Q: What is the target, and where does the binder sit?

A: It is IscU from Coxiella, a scaffold protein for iron-sulfur cluster assembly. A nanobody is modelled against a largely helical patch near its N-terminus. All structures and outcomes here are computer predictions, not measurements.

Q: These are the sequences, numbered sequentially along each chain rather than by an antibody scheme.

Target: MQYSKEVLHYFFENVHAGELDKDDPHVRYGEIATSTEGHLFRLYLRCQNDIITEAKFQAYGSVVATAACEYVCRWAEGKTFDEANHLDSDQIQKALNLSSLQVHAALLIERLWKKTLCF

Starting nanobody: QVQLVESGGGLVQAGGSLRLSCAASGYTFSTLSMGWYRQAPGKERELVAGIGTRGVNIYYADSVKGRFTISRDNAKNTVYLQMNSLKPEDTAVYYCAAWDSRSIDYEYWGQGTQVTVSS

Modelled complex:
């Protein structure tokens, strides 16, 4: 499988790997798992004054999905909730320069993102 | 500009071992994520192993997990690929690659070293 230079950058330099306290009332938490591969992705967003101030993720899965988590975390820090609601899989696909064979990872992380924002 | 020079390739019998080295010069090695690609005749180039700037984020292709080990020595500006339990299907030209952690647009390639595994 061919990975774009964008995917490799976000995967190897994933500085938002980690967690936040999901019991903190300012932290929103989302989780998604795949049944067949045992892949698991978690997303944490700390929010203050309608702004996402800190994002962290944990990824146990594909290279592309891990890169997408890091991209989303970098993009989201500093965004208002109104801005954050506009993220979709098309933005992820474009930012990571994904091939058609890799689109499912962007859809998975979009689903995780929407879940986390609704927390 | 980064220059990458591979060494350590050669002919080896199946079950044997080789250690590839890639010396980097011309820039700050500590800001580079490093990797090894391989290309067999008639096949697309594939990422075999990769290692982030801090040596923490490591990737292996499924075909080499448990047999190959990537490591880096920042004092020597060198990345290594230890290849154990070699199989004929590991026969390929192996390329060192580097990605600048500070800019997605910069990737660098060595000229390649031939690895041939005889049955």

Which residues form the site?

A: The target presents Lys5, Leu8, His9, Phe11, Phe12, Glu13 and Val63 in helices, and Gln2, Tyr3, Asn14 and Val15 in loops. Every mutation is in the nanobody and is judged against the current lead, the best design so far.

Q: The first step changes Ile104 to Arg, in CDR3. What happens?

A: The variant is predicted to bind more weakly. Ile packs against the target's Lys5, Glu6, His9 and Tyr10. Arg keeps His9 and hydrogen-bonds to Tyr10 but leaves the other two, and framework Arg45 loses its backbone bond to target Gln2. The new bond apparently cannot repay those losses.

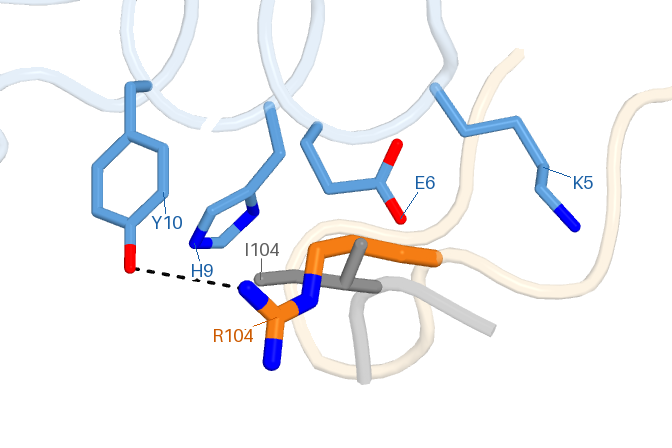
Ile104 to Arg beside target Lys5, Glu6, His9 and Tyr10, with the old side chain gray, the new orange and the target's residues blue. Each close-up shows one of several predicted models, with close polar atoms joined by dashes; the text goes by what most predictions agree on, which may be fewer bonds.

Q: And Ser101 to Leu, also in CDR3?

A: It ranks lower. Both side chains rest against target Glu13, so Leu adds bulk without finding another partner. The contacts explain little more.

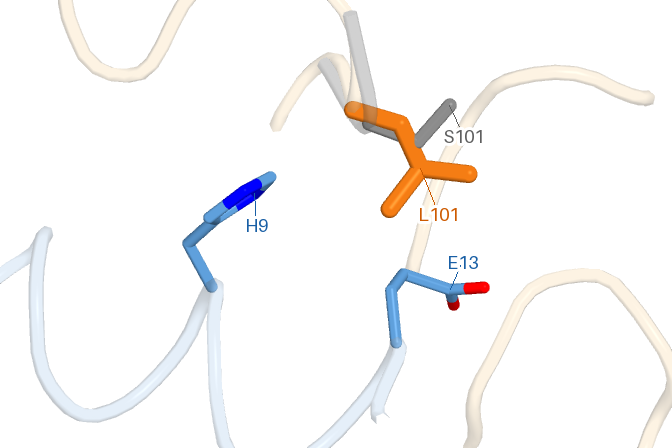
Ser101 to Leu near target His9 and Glu13.

Q: What about Gly52 to Ser, in CDR2?

A: That is predicted to weaken binding. Gly only grazes target Phe12 and Glu13. Ser presses on Phe12, while the binder's Asn57 loses its hydrogen bond to that residue's backbone, suggesting little room for a side chain.

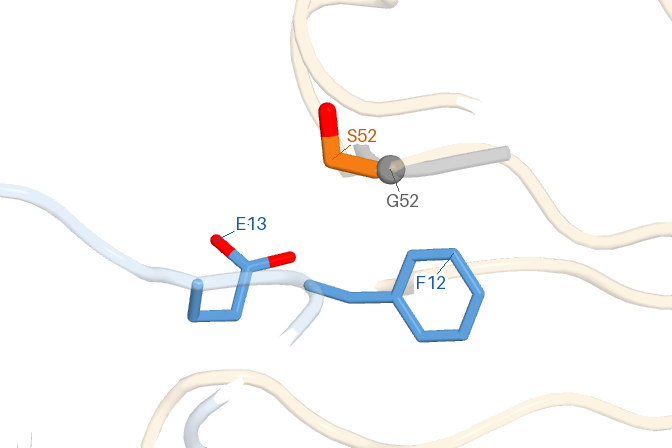
Gly52 to Ser near target Phe12 and Glu13.

Q: How does Ser33 to Arg fare, in CDR1?

A: It ranks far lower, and the complex cannot be modelled with confidence. Ser lies against target Phe12 and hydrogen-bonds to Glu13. Arg could in principle pair with a glutamate, but is probably too long for this spot.

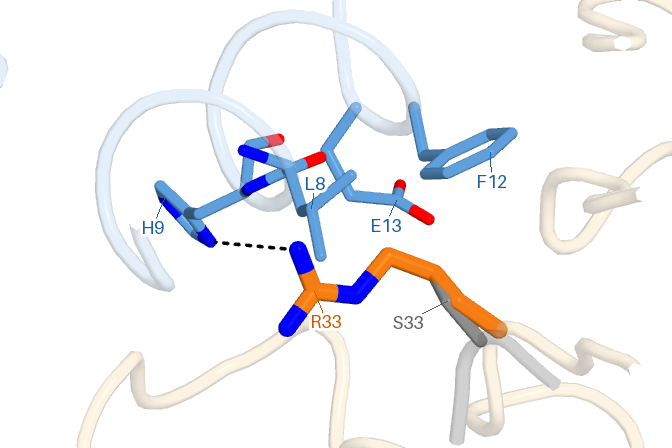
Ser33 to Arg near target Leu8, His9, Phe12 and Glu13.

Q: Next, Ile104 to Asp?

A: This is predicted to diminish binding sharply, leaving no reliable pose. Asp gives up Ile's hydrophobic surface and may bring a negative charge too near target Glu6.

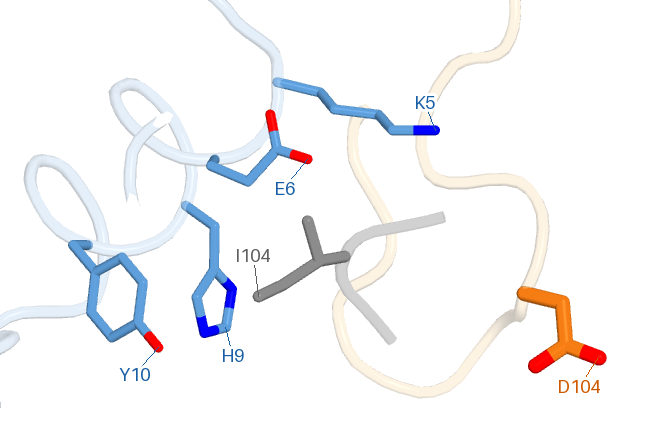
Ile104 to Asp, laid onto the earlier design's pose, with target Lys5, Glu6, His9 and Tyr10.

Q: What of Asn57 to Glu in CDR2, together with Ile104 to Lys?

A: The pair is predicted to be deleterious. Glu57 still touches target Phe12 and bonds to Asn14, but lacks Asn's bond to the Phe12 backbone. Lys104 keeps Ile's partners except Lys5, and the binder's Tyr59 trades target Phe11 for Tyr3. Either mutation could be responsible.

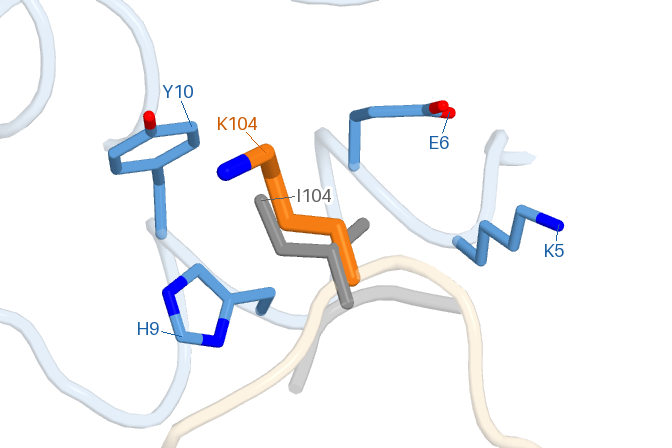
Ile104 to Lys near target Lys5, Glu6, His9 and Tyr10.

Q: And Ser101 to Pro?

A: Predicted binding is much weaker, with no dependable pose. Ser sits against target Glu13, and Pro's rigid backbone may distort the loop that holds it there.

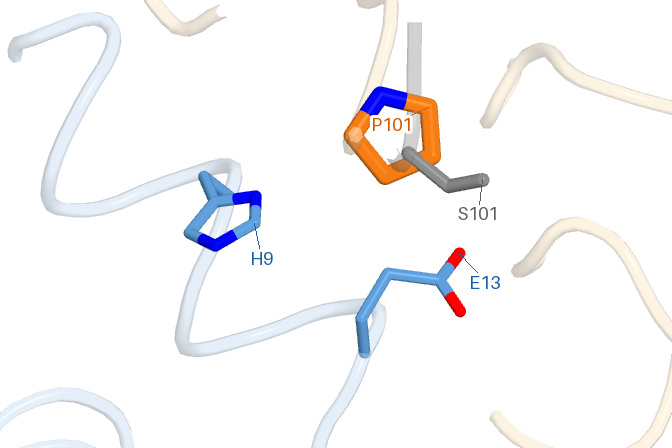
Ser101 to Pro near target His9 and Glu13.

Q: What follows from Ser33 to Arg with Ile51 to Pro, in CDR2?

A: The design ranks far lower and has no convincing placement. Ile51 only brushes target Phe12. Arg33 has a similar effect alone, so Pro's share is unknown.

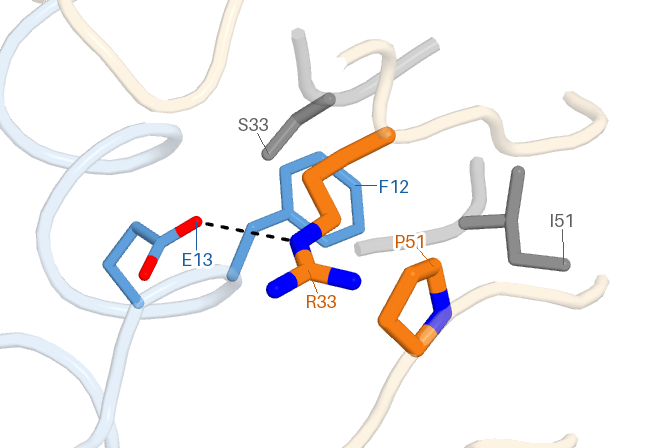
Ser33 to Arg and Ile51 to Pro near target Phe12 and Glu13.

Q: How about Gly52 to Met?

A: It is predicted to weaken binding greatly, and the pose is uncertain. Met is larger than Ser and fares worse, which fits a cramped space beside target Phe12 and Glu13.

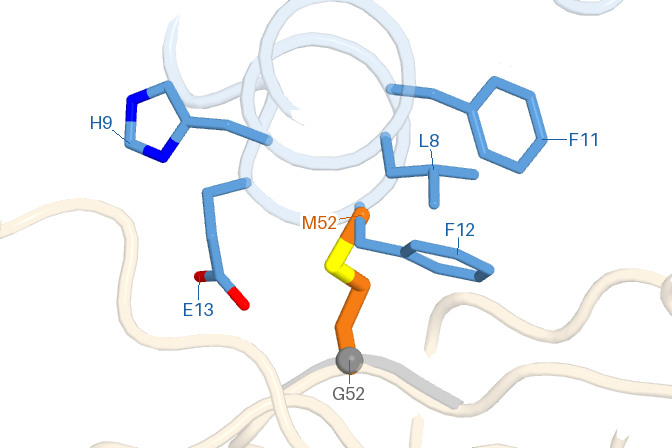
Gly52 to Met, laid onto the earlier design's pose, with target Leu8, His9, Phe11, Phe12 and Glu13.

Q: What does Thr53 to Ser do, in CDR2?

A: It is predicted to boost binding and becomes the current lead. Ser keeps both of Thr's hydrogen bonds to target Glu13, including the backbone one, while shedding the packing against it. The binder's Ser33 also stops packing on target Phe12. Dropping a methyl group may let the bonds settle more comfortably, though the contacts show no gain.

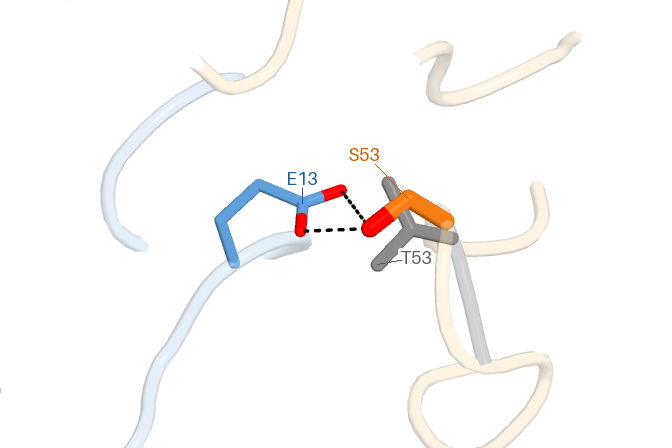
Thr53 to Ser beside target Glu13.

Q: With Ser53 in place, what about Tyr59 to Arg, in CDR2?

A: The variant is predicted to bind far more weakly. Arg reaches the same target residues as Tyr: Phe11, Phe12 and Val63. The difference is presumably chemical, since this hydrophobic cluster suits an aromatic ring better than a charge.

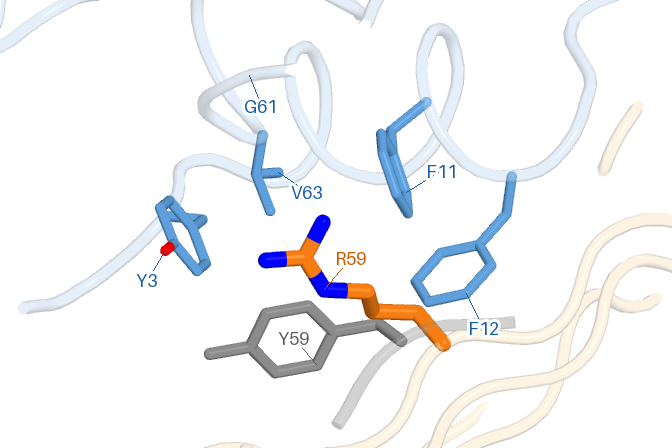
Tyr59 to Arg among target Tyr3, Phe11, Phe12, Gly61 and Val63.

Q: And Gly50 to Arg, in CDR2?

A: It ranks much lower, without a trustworthy pose. Gly just skims target Phe12, and a long charged side chain probably crowds that ring.

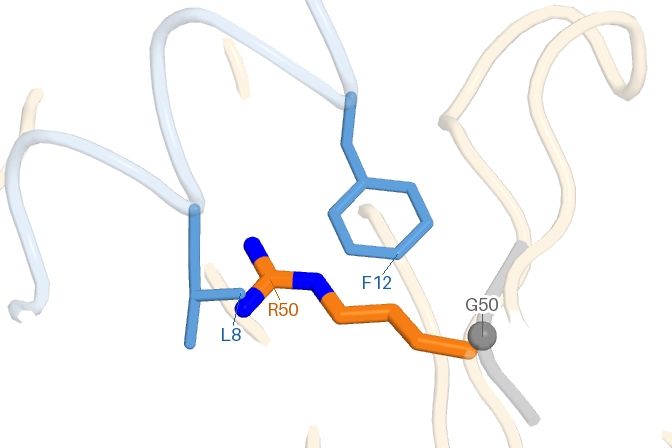
Gly50 to Arg near target Leu8 and Phe12.

Q: How do Asn57 to Ser and Ser101 to Arg fare together?

A: They are predicted to strengthen binding, and both enter the current lead. Ser57 packs on target Phe12 and bonds to Asn14, as Asn does in the previous lead, but bonds to the backbone of Phe11 instead of Phe12. Arg101 stays against target Glu13. The binder's Arg54 exchanges a bond to the Asn14 backbone for a salt bridge with Glu13, and its Trp99 comes off Phe12. Neither mutation can be credited alone.

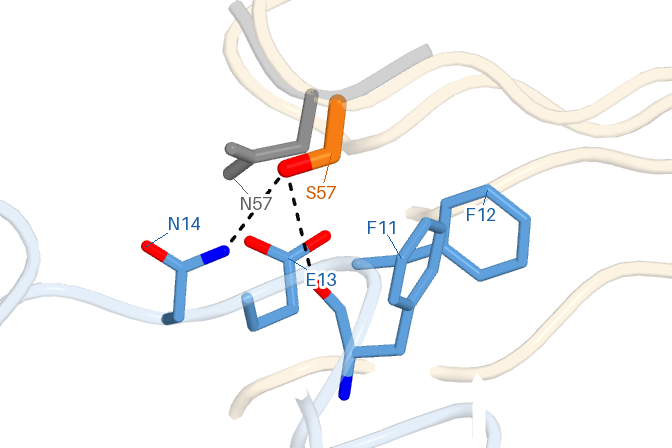
Asn57 to Ser near target Phe11, Phe12, Glu13 and Asn14.

Q: What about Ser53 to Leu with Ile104 to Tyr?

A: The combination is predicted to be strongly deleterious, and no firm pose emerges. Leu lacks the hydroxyl that Ser offers target Glu13, while Tyr puts a larger group where Ile meets Lys5, Glu6 and His9. Their effects cannot be separated.

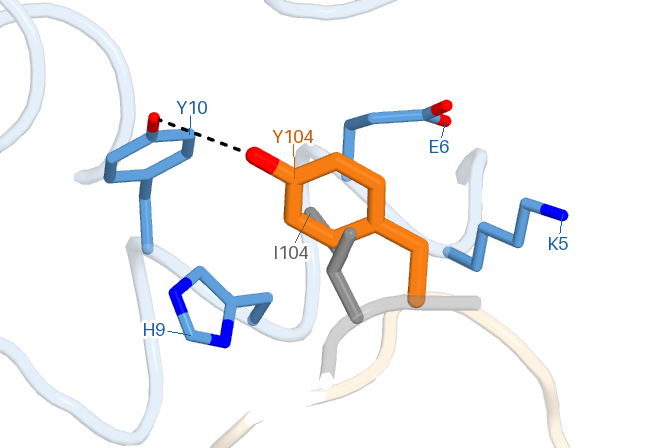
Ile104 to Tyr near target Lys5, Glu6, His9 and Tyr10.

Q: And Ile58 to Tyr in CDR2, with Asp105 to Thr in CDR3?

A: Together they are predicted to be neutral, so neither is kept. Position 58 hardly contacts target Phe11 and Phe12 either way. Thr loses Asp's salt bridge to target Lys5, but the binder's Glu107 moves against that lysine, perhaps compensating. Ser57 shifts its bond from the target's Phe11 backbone to Phe12's.

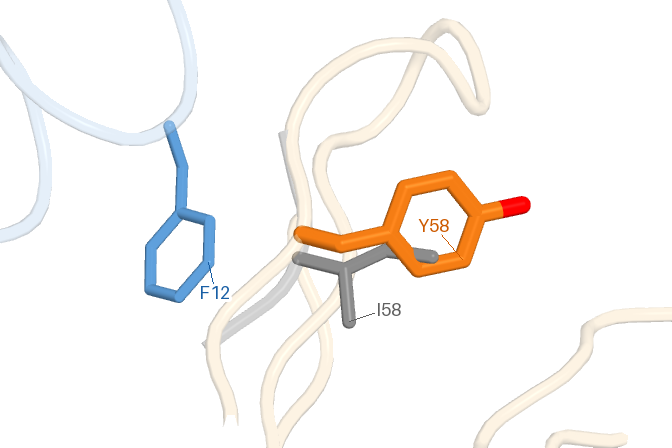
Ile58 to Tyr near target Phe12.

Q: What happens with Trp99 to Arg, in CDR3?

A: It is predicted to diminish binding. Trp packs against target Leu8, whereas Arg bonds to its backbone and leans on His9. Among other shifts, the binder's Leu47 reaches Leu8, Arg45 loses its bond to target Gln2, and Arg54 loses its salt bridge. A broad ring likely covers the leucine better.

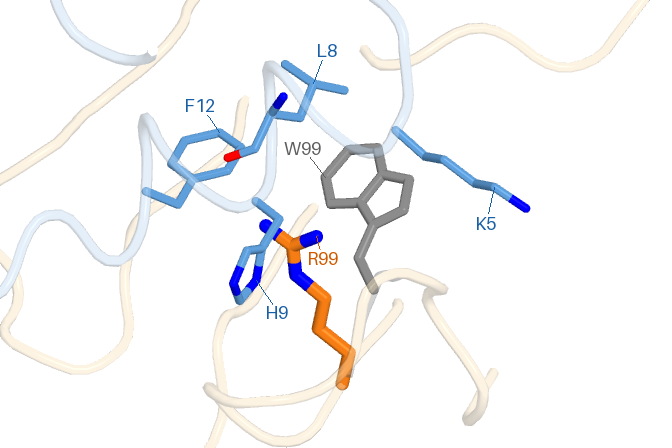
Trp99 to Arg near target Lys5, Leu8, His9 and Phe12.

Q: And Ile51 to Leu?

A: It ranks about level, and the current lead stands. Both residues scarcely reach target Phe12. The binder's Ser57 gains a bond to the Phe12 backbone and Trp99 regains contact with that residue, without evident benefit.

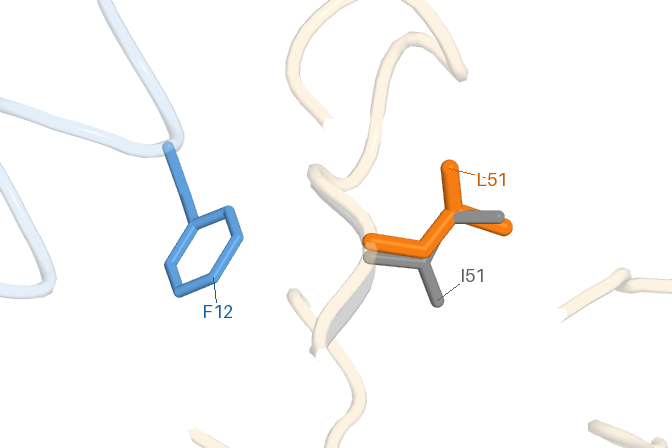
Ile51 to Leu near target Phe12.

Q: What about Arg101 to Trp?

A: This variant is predicted to bind more tightly and takes the lead. Arg packs only against target Glu13, while Trp spans Lys5, Leu8, His9 and Glu13. The binder's Trp99 returns to target Phe12 and Tyr106 meets Lys5, although Ile104 leaves Lys5 and Glu6, and Arg54 swaps its salt bridge for the Asn14 backbone bond. The wide ring plausibly covers helix surface that the other side chains miss.

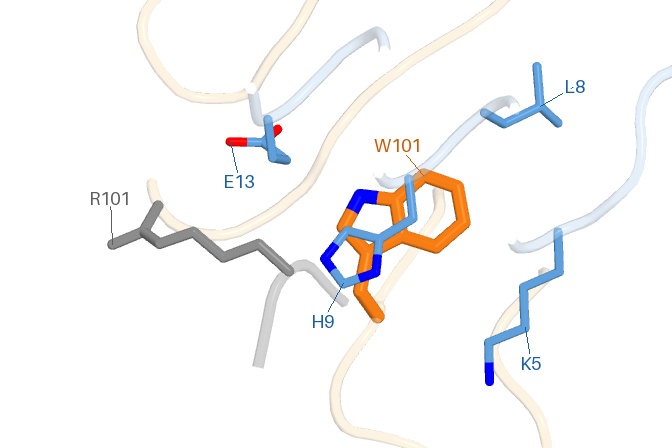
Arg101 to Trp beside target Lys5, Leu8, His9 and Glu13.

Q: Which design is best overall?

A: The one carrying Thr53 to Ser, Asn57 to Ser and Ser101 to Trp. It ranks far higher than the start, with a confidently predicted interface.

Final nanobody: QVQLVESGGGLVQAGGSLRLSCAASGYTFSTLSMGWYRQAPGKERELVAGIGSRGVSIYYADSVKGRFTISRDNAKNTVYLQMNSLKPEDTAVYYCAAWDWRSIDYEYWGQGTQVTVSS

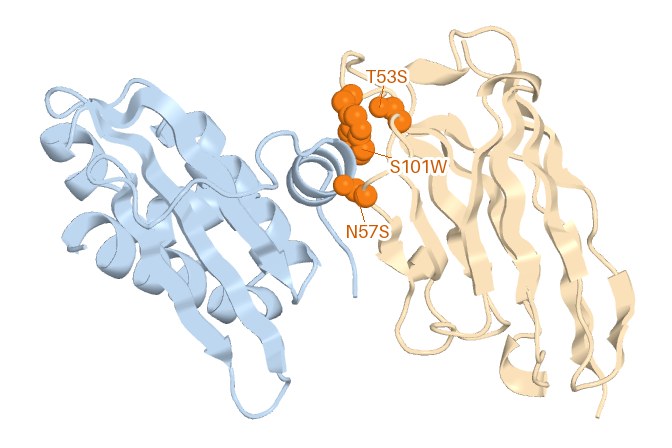
The whole final complex, with the target pale blue, the binder pale orange and side chains that differ from the start as orange spheres.

Q: What does this target want from a binder?

A: The predictions favor aromatic cover for its exposed side chains: binder Tyr59 on Tyr3, Phe11, Phe12 and Val63, Trp99 on Leu8 and Phe12, and Trp101 along the helix from Lys5 to Glu13. They also favor small hydrogen-bonding residues, with binder Ser33 and Ser53 engaging target Glu13. Ser57 bonds to the target's Phe11 backbone and Asn14, though its benefit is seen only in a pair.

Binder positions 50 and 52 appear best left as Gly, and 104 as Ile. The predictions argue against Arg at 33, 50, 59 or 99, Leu or Pro at 101, and a charge at 104. An added hydrogen bond seems a poor trade here when it costs hydrophobic packing.